Nanobody variants against an L-PSP endoribonuclease

The target was endoribonuclease L-PSP from Gammaproteobacteria: MTLLRKNYPHIANPVGAYVHSVQHNGLLYISGMTAFGTVAQGKSMAEQATEIFHQIANIAQAENSSFADLIKITLFVTDISQLSTLRDVMYQFYGENLPASSLVEVKSLFSPEINIEIETLFAVNPA

The starting nanobody, numbered sequentially along its chain, was: EVQLVESGGGVVQPGGSLRLSCVASRITLSNRAMAWYRQTPGNQRDWLATILSSGTTTYADSVKGRFTVSRDNAKNTVYLQMNSLRPEDTALYYCRDYASSYWGQGTLVTVSS

The predicted pose of the binder on its target:
């Protein structure tokens, strides 16, 4: 049994007890991603989500996967009233490849300038 | 399945301009986030720009102010207008539908004096 643990260039290095991803048995577990340290930090939830989906897309690409292979998504938001604009972004990135999904409102995230965090699970074996 | 065909690449002098096109088939782009990437030999594809279905755009710092992404949904096409080209912009350019695992052949841009 082998776990493959990776950090990726172009994504902020972990500052705590985690890696960007762990792979096991054809599954790619990606840590919660935020817009912290990016140009989207402090911007609207849709802008932050777009940046986060870029990061996730680049991780998936590095592992020969894509949003066509997205299994599950969990979204942590600080303001559920922005849900409709968030959903517009989500549909644009995964199209008809709808994942298992949870969306929850939380009191706070890492910084007041961070209004969304996204955690994902991908299949990494080609179909 | 999605097919994306990039075109418009060529040889251009520093400071010059090119406009790349990406025509999609087998899908309608109107509700898709689309992007442009580029790749130099031995490296992964680097993200350049994203355009949402609304027309909202975002850019990598390396190309902001010089490159403009746009879309024409009636023609099922995404464009990349590249101005003030530099030798470091030499690369193979690809468009991307984020919902798909497909990558086209790309179109080659060479910036040299």
């Amino acid at each position: 049994m082998t776990l493959l643990r990776k950090n990726y260039p172009h994504i902020a290095n972990p500052v705590g007890a985690y890696v960007h991803s762990v792979q096991h048995n054809g599954l790619l577990y990606i840590s919660g991603m935020t817009a912290f340290g990016t140009v989207a930090q402090g911007k609207s939830m849709a802008e932050q989500a777009t940046e986060i989906f870029h990061q996730i897309a680049n991780i998936a690409q590095a592992e020969n996967s894509s949003f066509a292979d997205l299994i599950k998504i969990t979204l942590f938001v600080t303001d559920i009233s922005q849900l409709s604009t968030l959903r517009d972004v989500m549909y644009q990135f995964y199209g008809e490849n709808l994942p298992a999904s949870s969306l929850v409102e939380v009191k706070s995230l890492f910084s007041p300038e961070i209004n969304i965090e996204i955690e994902t699970l991908f299949a990494v074996n080609p179909a | 399945e999605v097919q994306l065909v990039e075109s418009g690449g060529g040889v251009v002098q520093p400071g010059g301009s090119l406009r790349l096109s990406c025509v999609a088939s087998r899908i309608t782009l109107s509700n898709r986030a689309m992007a442009w990437y580029r790749q130099t030999p031995g490296n992964q594809r680097d993200w350049l720009a994203t355009i949402l279905s609304s027309g909202t755009t975002t850019y990598a710092d390396s190309v902001k102010g010089r490159f403009t992404v746009s879309r024409d949904n009636a023609k099922n096409t995404v464009y990349l207008q590249m101005n003030s080209l530099r030798p470091e912009d030499t690369a193979l350019y690809y468009c991307r539908d984020y919902a798909s695992s497909y990558w086209g052949q790309g179109t080659l841009v060479t910036v040299s004096s």

All structures and binding effects described here were computed, not observed in experiments.

The first variant combined R to I at position 32 in CDR1 with Y to F at position 98 in CDR3, and was predicted to bind far more weakly. The nanobody's R32 had only grazed target Q92 and G95, while its Y98 had hydrogen-bonded to target H54 and packed against H54, A57 and F93. No reliable binding pose emerged, and neither replacement could be blamed individually.

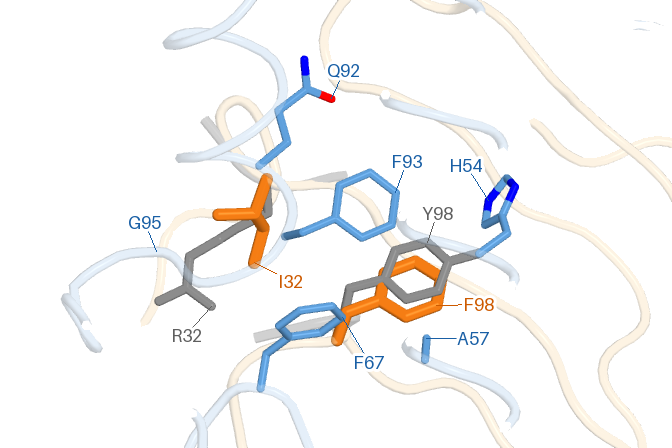
Y to F at position 98 and R to I at position 32 near target H54, A57, Q92 and F93, with old side chains gray, new ones orange and target residues blue. Throughout, dashed lines are the polar contacts of just the one model drawn; only those that persist from model to model count as bonds in the text.

Replacing A with I at position 33 in CDR1 was expected to reduce affinity sharply. Alanine had nestled against target Q92 and F93, with a backbone-to-backbone hydrogen bond to Q92. The model could not place the variant with confidence, suggesting that such a close approach left little room for isoleucine.

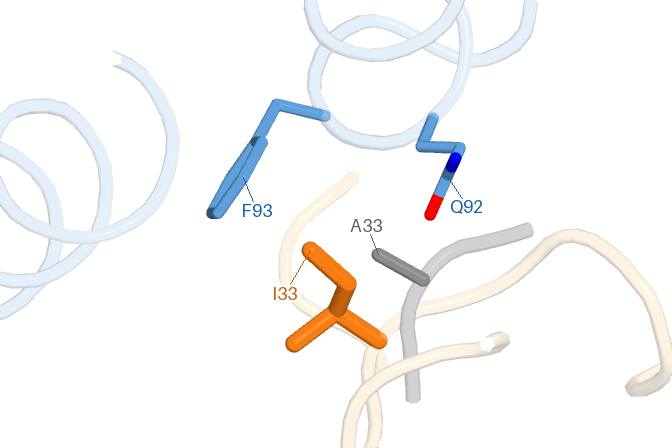
A to I at position 33, with target Q92 and F93.

With R to S at position 96 in CDR3, the nanobody was predicted to bind more weakly. Arginine had brushed target A57, N58 and Q61, whereas serine made no lasting contact. Nanobody Y98 gained packing on target F67, but S53 lost its packing on target Q92, so the replacement may have shifted the wider fit.

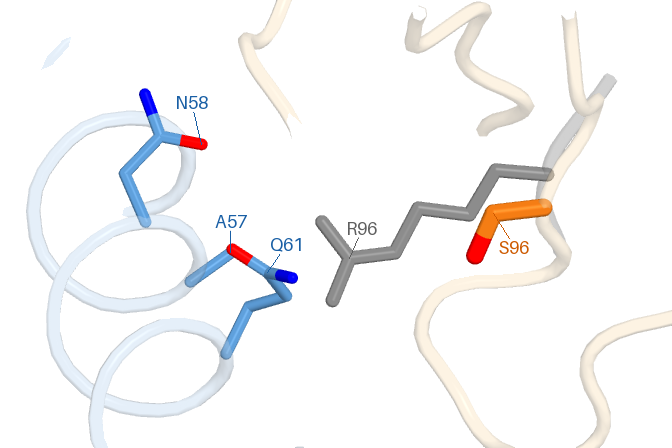
R to S at position 96, with target A57, N58 and Q61.

A to Y at position 33 was expected to reduce affinity greatly. No credible pose remained, plausibly because the ring could not fit where alanine's methyl group had met target Q92 and F93.

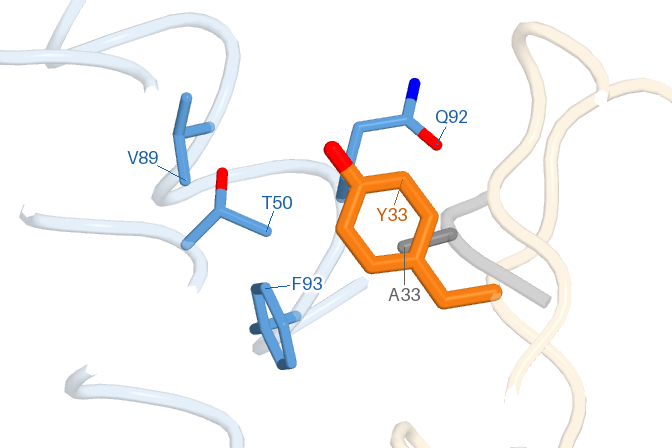
A to Y at position 33, with target T50, V89, Q92 and F93.

A variant pairing T to Q at position 50 in CDR2 with Y to N at position 98 was predicted to bind much more weakly. Both original residues had packed on and hydrogen-bonded to target H54. Altering them together may have undermined that patch, though no dependable pose was available to show how.

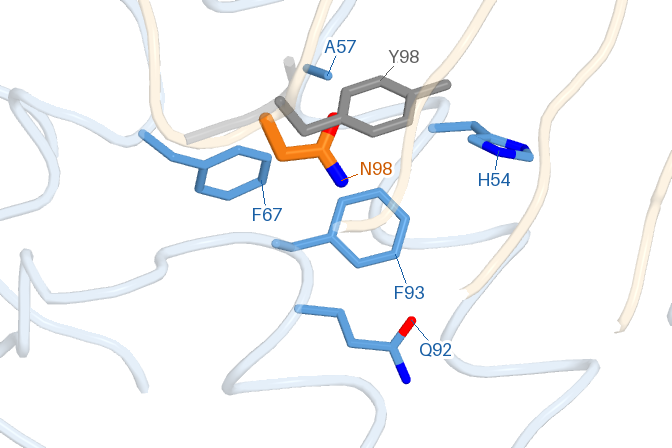
Y to N at position 98, overlaid on the earlier pose, with target H54, A57 and F93.

L to P at position 52 in CDR2 left predicted affinity about the same. Leucine had rested against target Q92, which proline hardly reached. Nanobody T50 also lost its hold on target H54, as did the packing from Y98. These losses did not explain the neutral outcome, and the starting design remained the current lead.

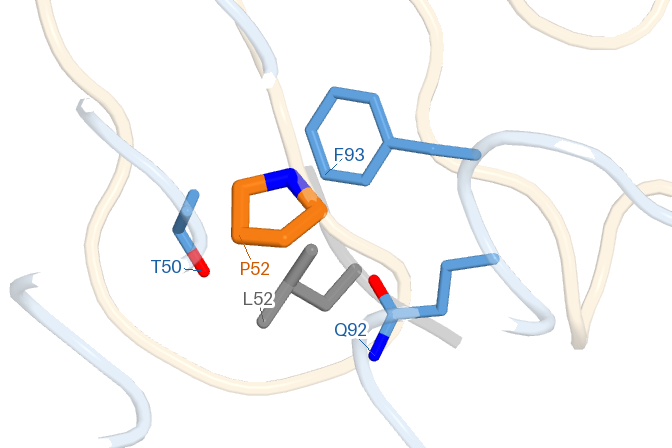
L to P at position 52, with target T50, Q92 and F93.

Little change in affinity was expected from S to N at position 101 in CDR3. Serine had skimmed target S66, and asparagine hydrogen-bonded to S66 and D69. Such bonds may have done little more than replace bonds to water, and the replacement was not kept.

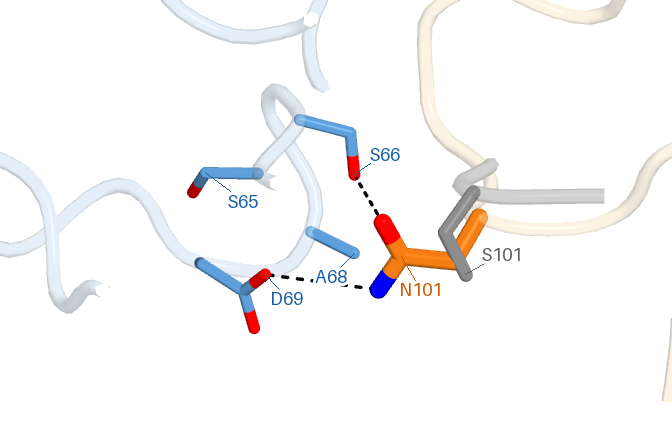
S to N at position 101, with target S66, A68 and D69.

The next variant carried R to V at position 32, A to T at position 33, S to T at position 53 in CDR2 and Y to M at position 98. It was predicted to bind far more weakly. The original residues had all touched target Q92 or F93, with nanobody S53 hydrogen-bonding to Q92. The pose became uncertain, and the cause could not be narrowed to one replacement.

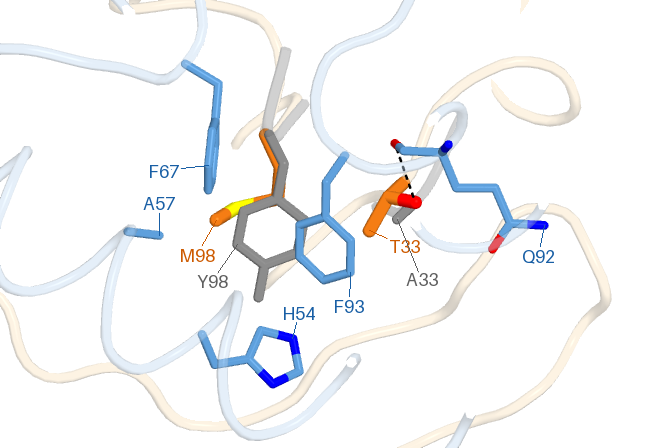
Y to M at position 98 and A to T at position 33, with target H54, A57, Q92 and F93.

On its own, R to N at position 32 was expected to reduce affinity severely. It yielded no trustworthy pose, a result that arginine's faint contacts with target Q92 and G95 did not explain.

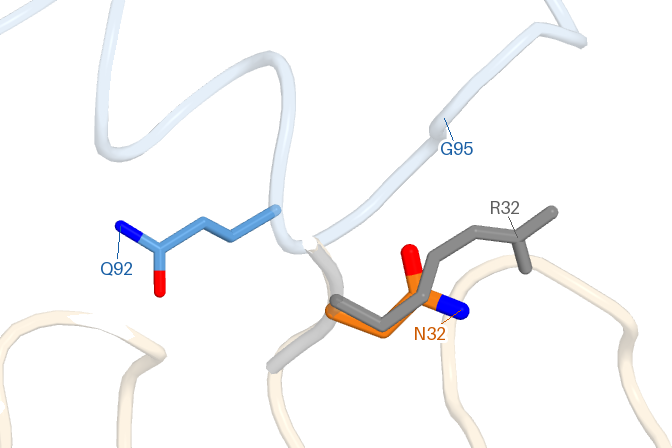
R to N at position 32, with target Q92 and G95.

R to Q at position 32 was also predicted to bind far more weakly. Glutamine, longer than asparagine but likewise uncharged, gave no convincing pose either. Arginine's charge or reach may have mattered, perhaps in shaping CDR1.

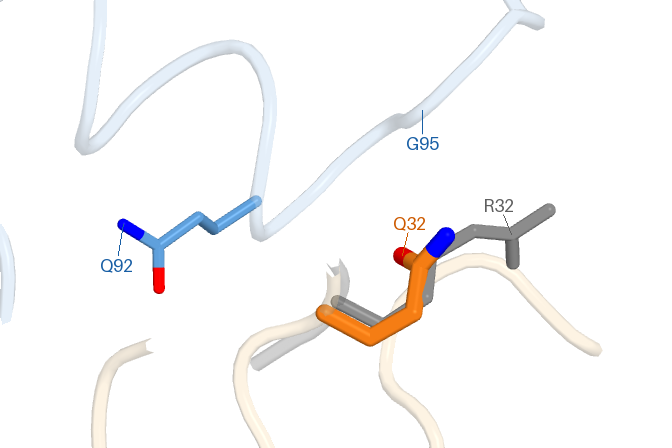
R to Q at position 32, with target Q92 and G95.

A large drop in affinity was expected from Y to W at position 98. The variant could not be placed reliably. Tryptophan preserved aromatic character, but its fused rings were probably too broad for tyrosine's space among target H54, A57 and F93.

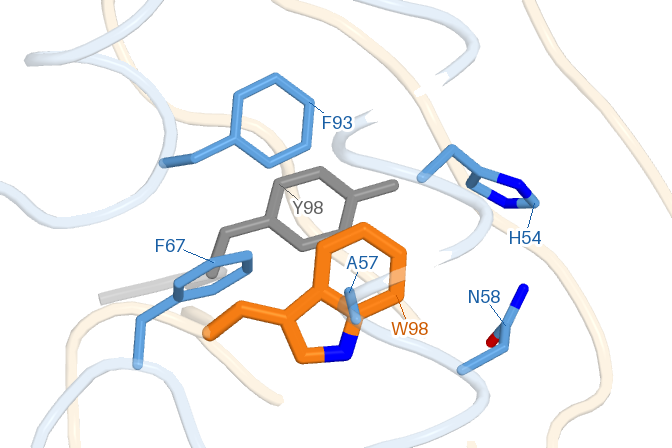
Y to W at position 98, with target H54, A57, N58, F67 and F93.

Another variant combined S to D at position 54 and T to S at position 56, both in CDR2, with Y to F at position 98 and S to K at position 101. It was predicted to bind more tightly and became the current lead. Nanobody positions 54 and 56 made no stable contact before or after. Phenylalanine gave up the hydrogen bond to target H54 but kept the packing on H54, A57 and F93, while lysine formed a salt bridge with target D69.

In the nanobody framework, Y37 lost its hydrogen bond to target N58, and W103 its packing on target Q61. No single replacement could claim the gain, but tyrosine's hydroxyl was evidently dispensable here, casting suspicion on isoleucine at position 32 in the first variant.

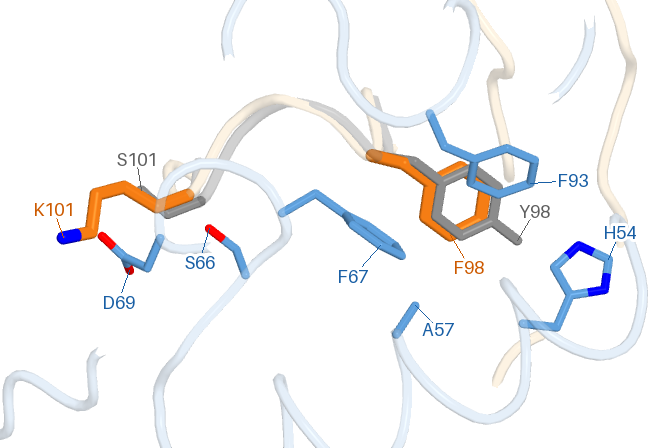
Y to F at position 98 and S to K at position 101, with target H54, A57, D69 and F93.

From this lead, F to L at position 98 was expected to reduce affinity substantially. Leucine still met target F93 but no longer packed on H54 or A57. New packing from nanobody Y37 and W103 on target Q61, and from L52 on target F93, did not compensate. Spanning this site seemed to require a flat ring of the right size.

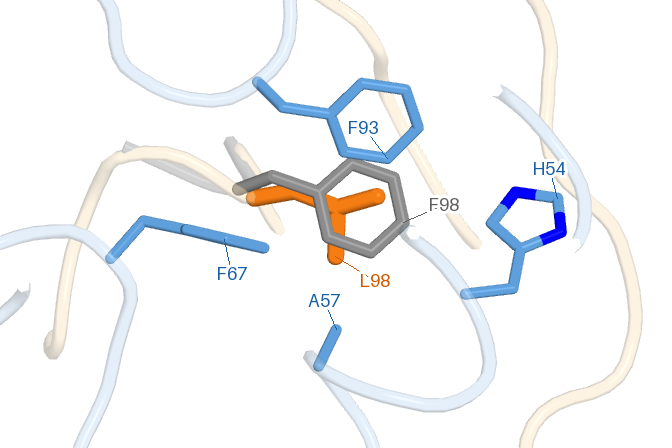
F to L at position 98, with target H54, A57, F67 and F93.

Together, L to F at position 29 and N to K at position 31, both in CDR1, were expected to enhance affinity. Position 29 had no persistent target contact with either residue. Asparagine had grazed target Q92, and lysine only grazed Y91 and Q92, so the contacts offered little explanation. Both replacements joined the current lead.

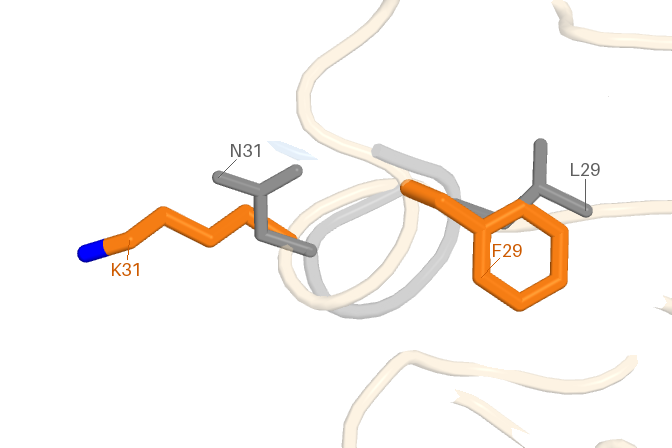
N to K at position 31 and L to F at position 29, with no target residue near enough to appear.

With S to T at position 53, the nanobody was predicted to bind more tightly, and this became the current lead. Threonine preserved serine's packing and its backbone and side-chain hydrogen bonds with target Q92. Framework Q44 also gained a hydrogen bond to target N58 and packing on Q61. The added methyl group may have steadied CDR2 while keeping the hydroxyl available.

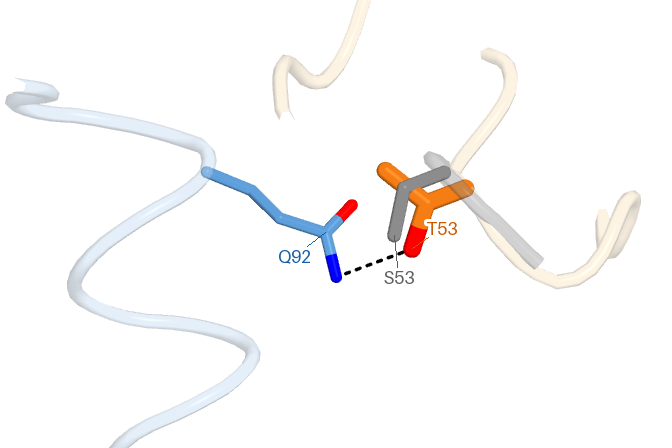
S to T at position 53, with target Q92.

Combining A to V at position 33 with T to I at position 58 in CDR2 was expected to reduce affinity. Valine still packed on target Q92 and F93 but lost the backbone hydrogen bond, consistent with crowding. Isoleucine packed on target H54, which threonine had scarcely touched. Nanobody Y37 and R96 gained contacts around target N58 and Q61, while Q44 lost its contacts there and R32 came away from target G95. Valine was the likelier cause, though it was not isolated.

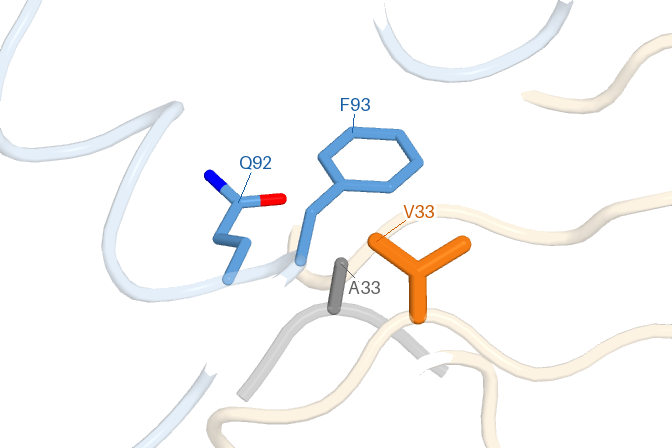
A to V at position 33, with target Q92 and F93.

A variant with R to Y at position 32, T to N at position 53, S to R at position 100 in CDR3 and K to N at position 101 was predicted to bind much more weakly. Tyrosine traded arginine's packing on target G95 for Y91 and Q92, and N53 preserved the bonds to target Q92. Nanobody R100 lost serine's faint contact with target S66, while N101 hydrogen-bonded to it. Lysine, by then, had only skimmed target S66 and A68. Nanobody Q44 again disengaged. Losing R32 fitted earlier results, but the effects could not be separated.

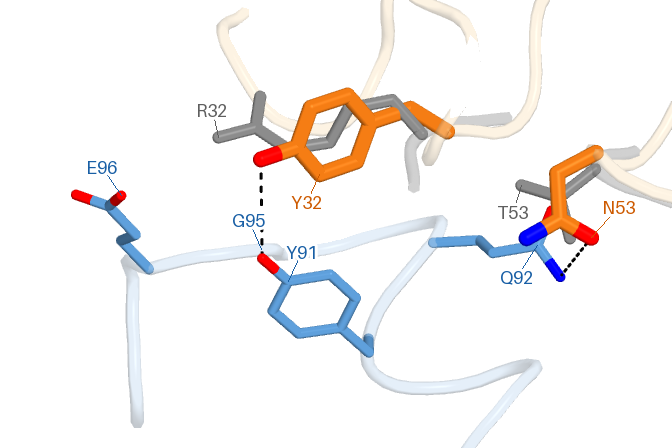
R to Y at position 32 and T to N at position 53, with target Y91, Q92, G95 and E96.

L to V at position 52, T to V at position 53, F to L at position 98 and A to P at position 99 in CDR3 were together expected to reduce affinity greatly. Nanobody V52 packed on target F93 instead of Q92, V53 lacked the hydroxyl that had bonded to Q92, and L98 again retained only F93. Proline packed on target F93, Y94 and G95 but, having no backbone NH, lost alanine's backbone bond to F93. Several anchors had weakened at once.

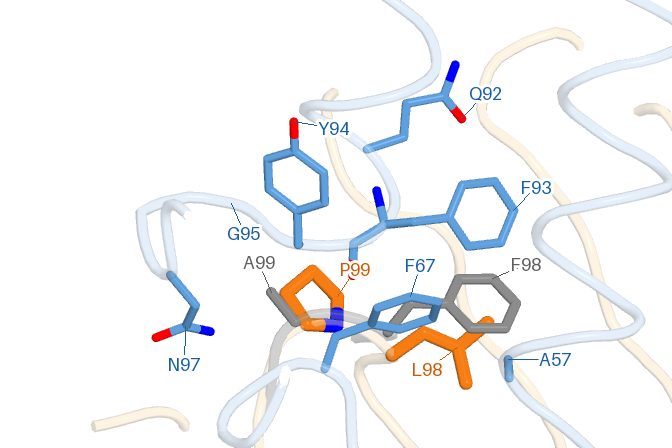
A to P at position 99 and F to L at position 98, with target A57, F93, Y94 and G95.

Much weaker binding was predicted for R to N at position 32, L to H at position 52, A to M at position 99 and K to N at position 101. No reliable pose emerged. Methionine may have crowded target F93 and Y94, where alanine had sat, but asparagine at position 32 had already been enough to unsettle the starting design.

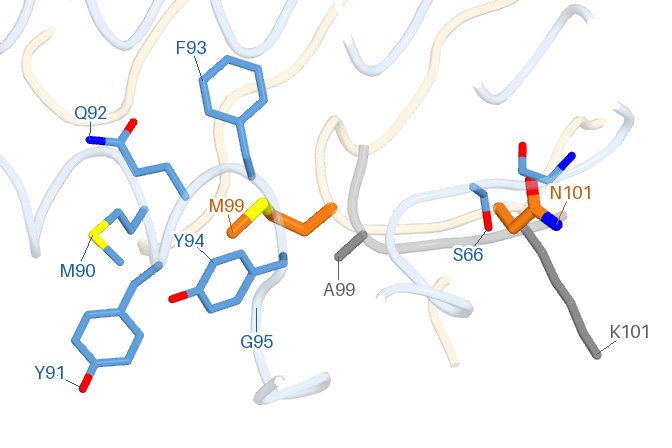
A to M at position 99 and K to N at position 101, overlaid on the earlier pose, with target S66, F93 and Y94.

The best design overall was the lead carrying F29, K31, T53, D54, S56, F98 and K101. It had a confidently modelled interface and was predicted to bind far more tightly than the start: EVQLVESGGGVVQPGGSLRLSCVASRITFSKRAMAWYRQTPGNQRDWLATILTDGSTTYADSVKGRFTVSRDNAKNTVYLQMNSLRPEDTALYYCRDFASKYWGQGTLVTVSS

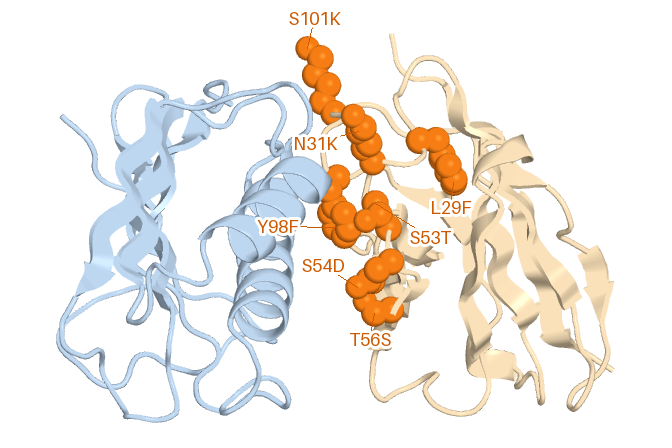
The final complex, with the target pale blue, the nanobody pale orange and side chains differing from the start as orange spheres.

The predictions favored a close fit to the target's helical Q92 and F93. Small alanines at nanobody positions 33 and 99 made backbone hydrogen bonds there, with A99 also reaching target Y94 and N97. Position 53 favored threonine, whose hydroxyl bonded to target Q92. Position 98 suited phenylalanine or tyrosine, bridging target H54, A57 and F93. Nanobody W47 and T50 also held target H54, and Q44 and R45 engaged the region around target Q61. Arginine was favored at position 32 despite its modest contact, while positions 52 and 101 tolerated some change.

The predictions argued against enlarging A33, giving up R32 or R96, and putting leucine or tryptophan at position 98. Replacing A99 looked risky too, although it was only tried in combination.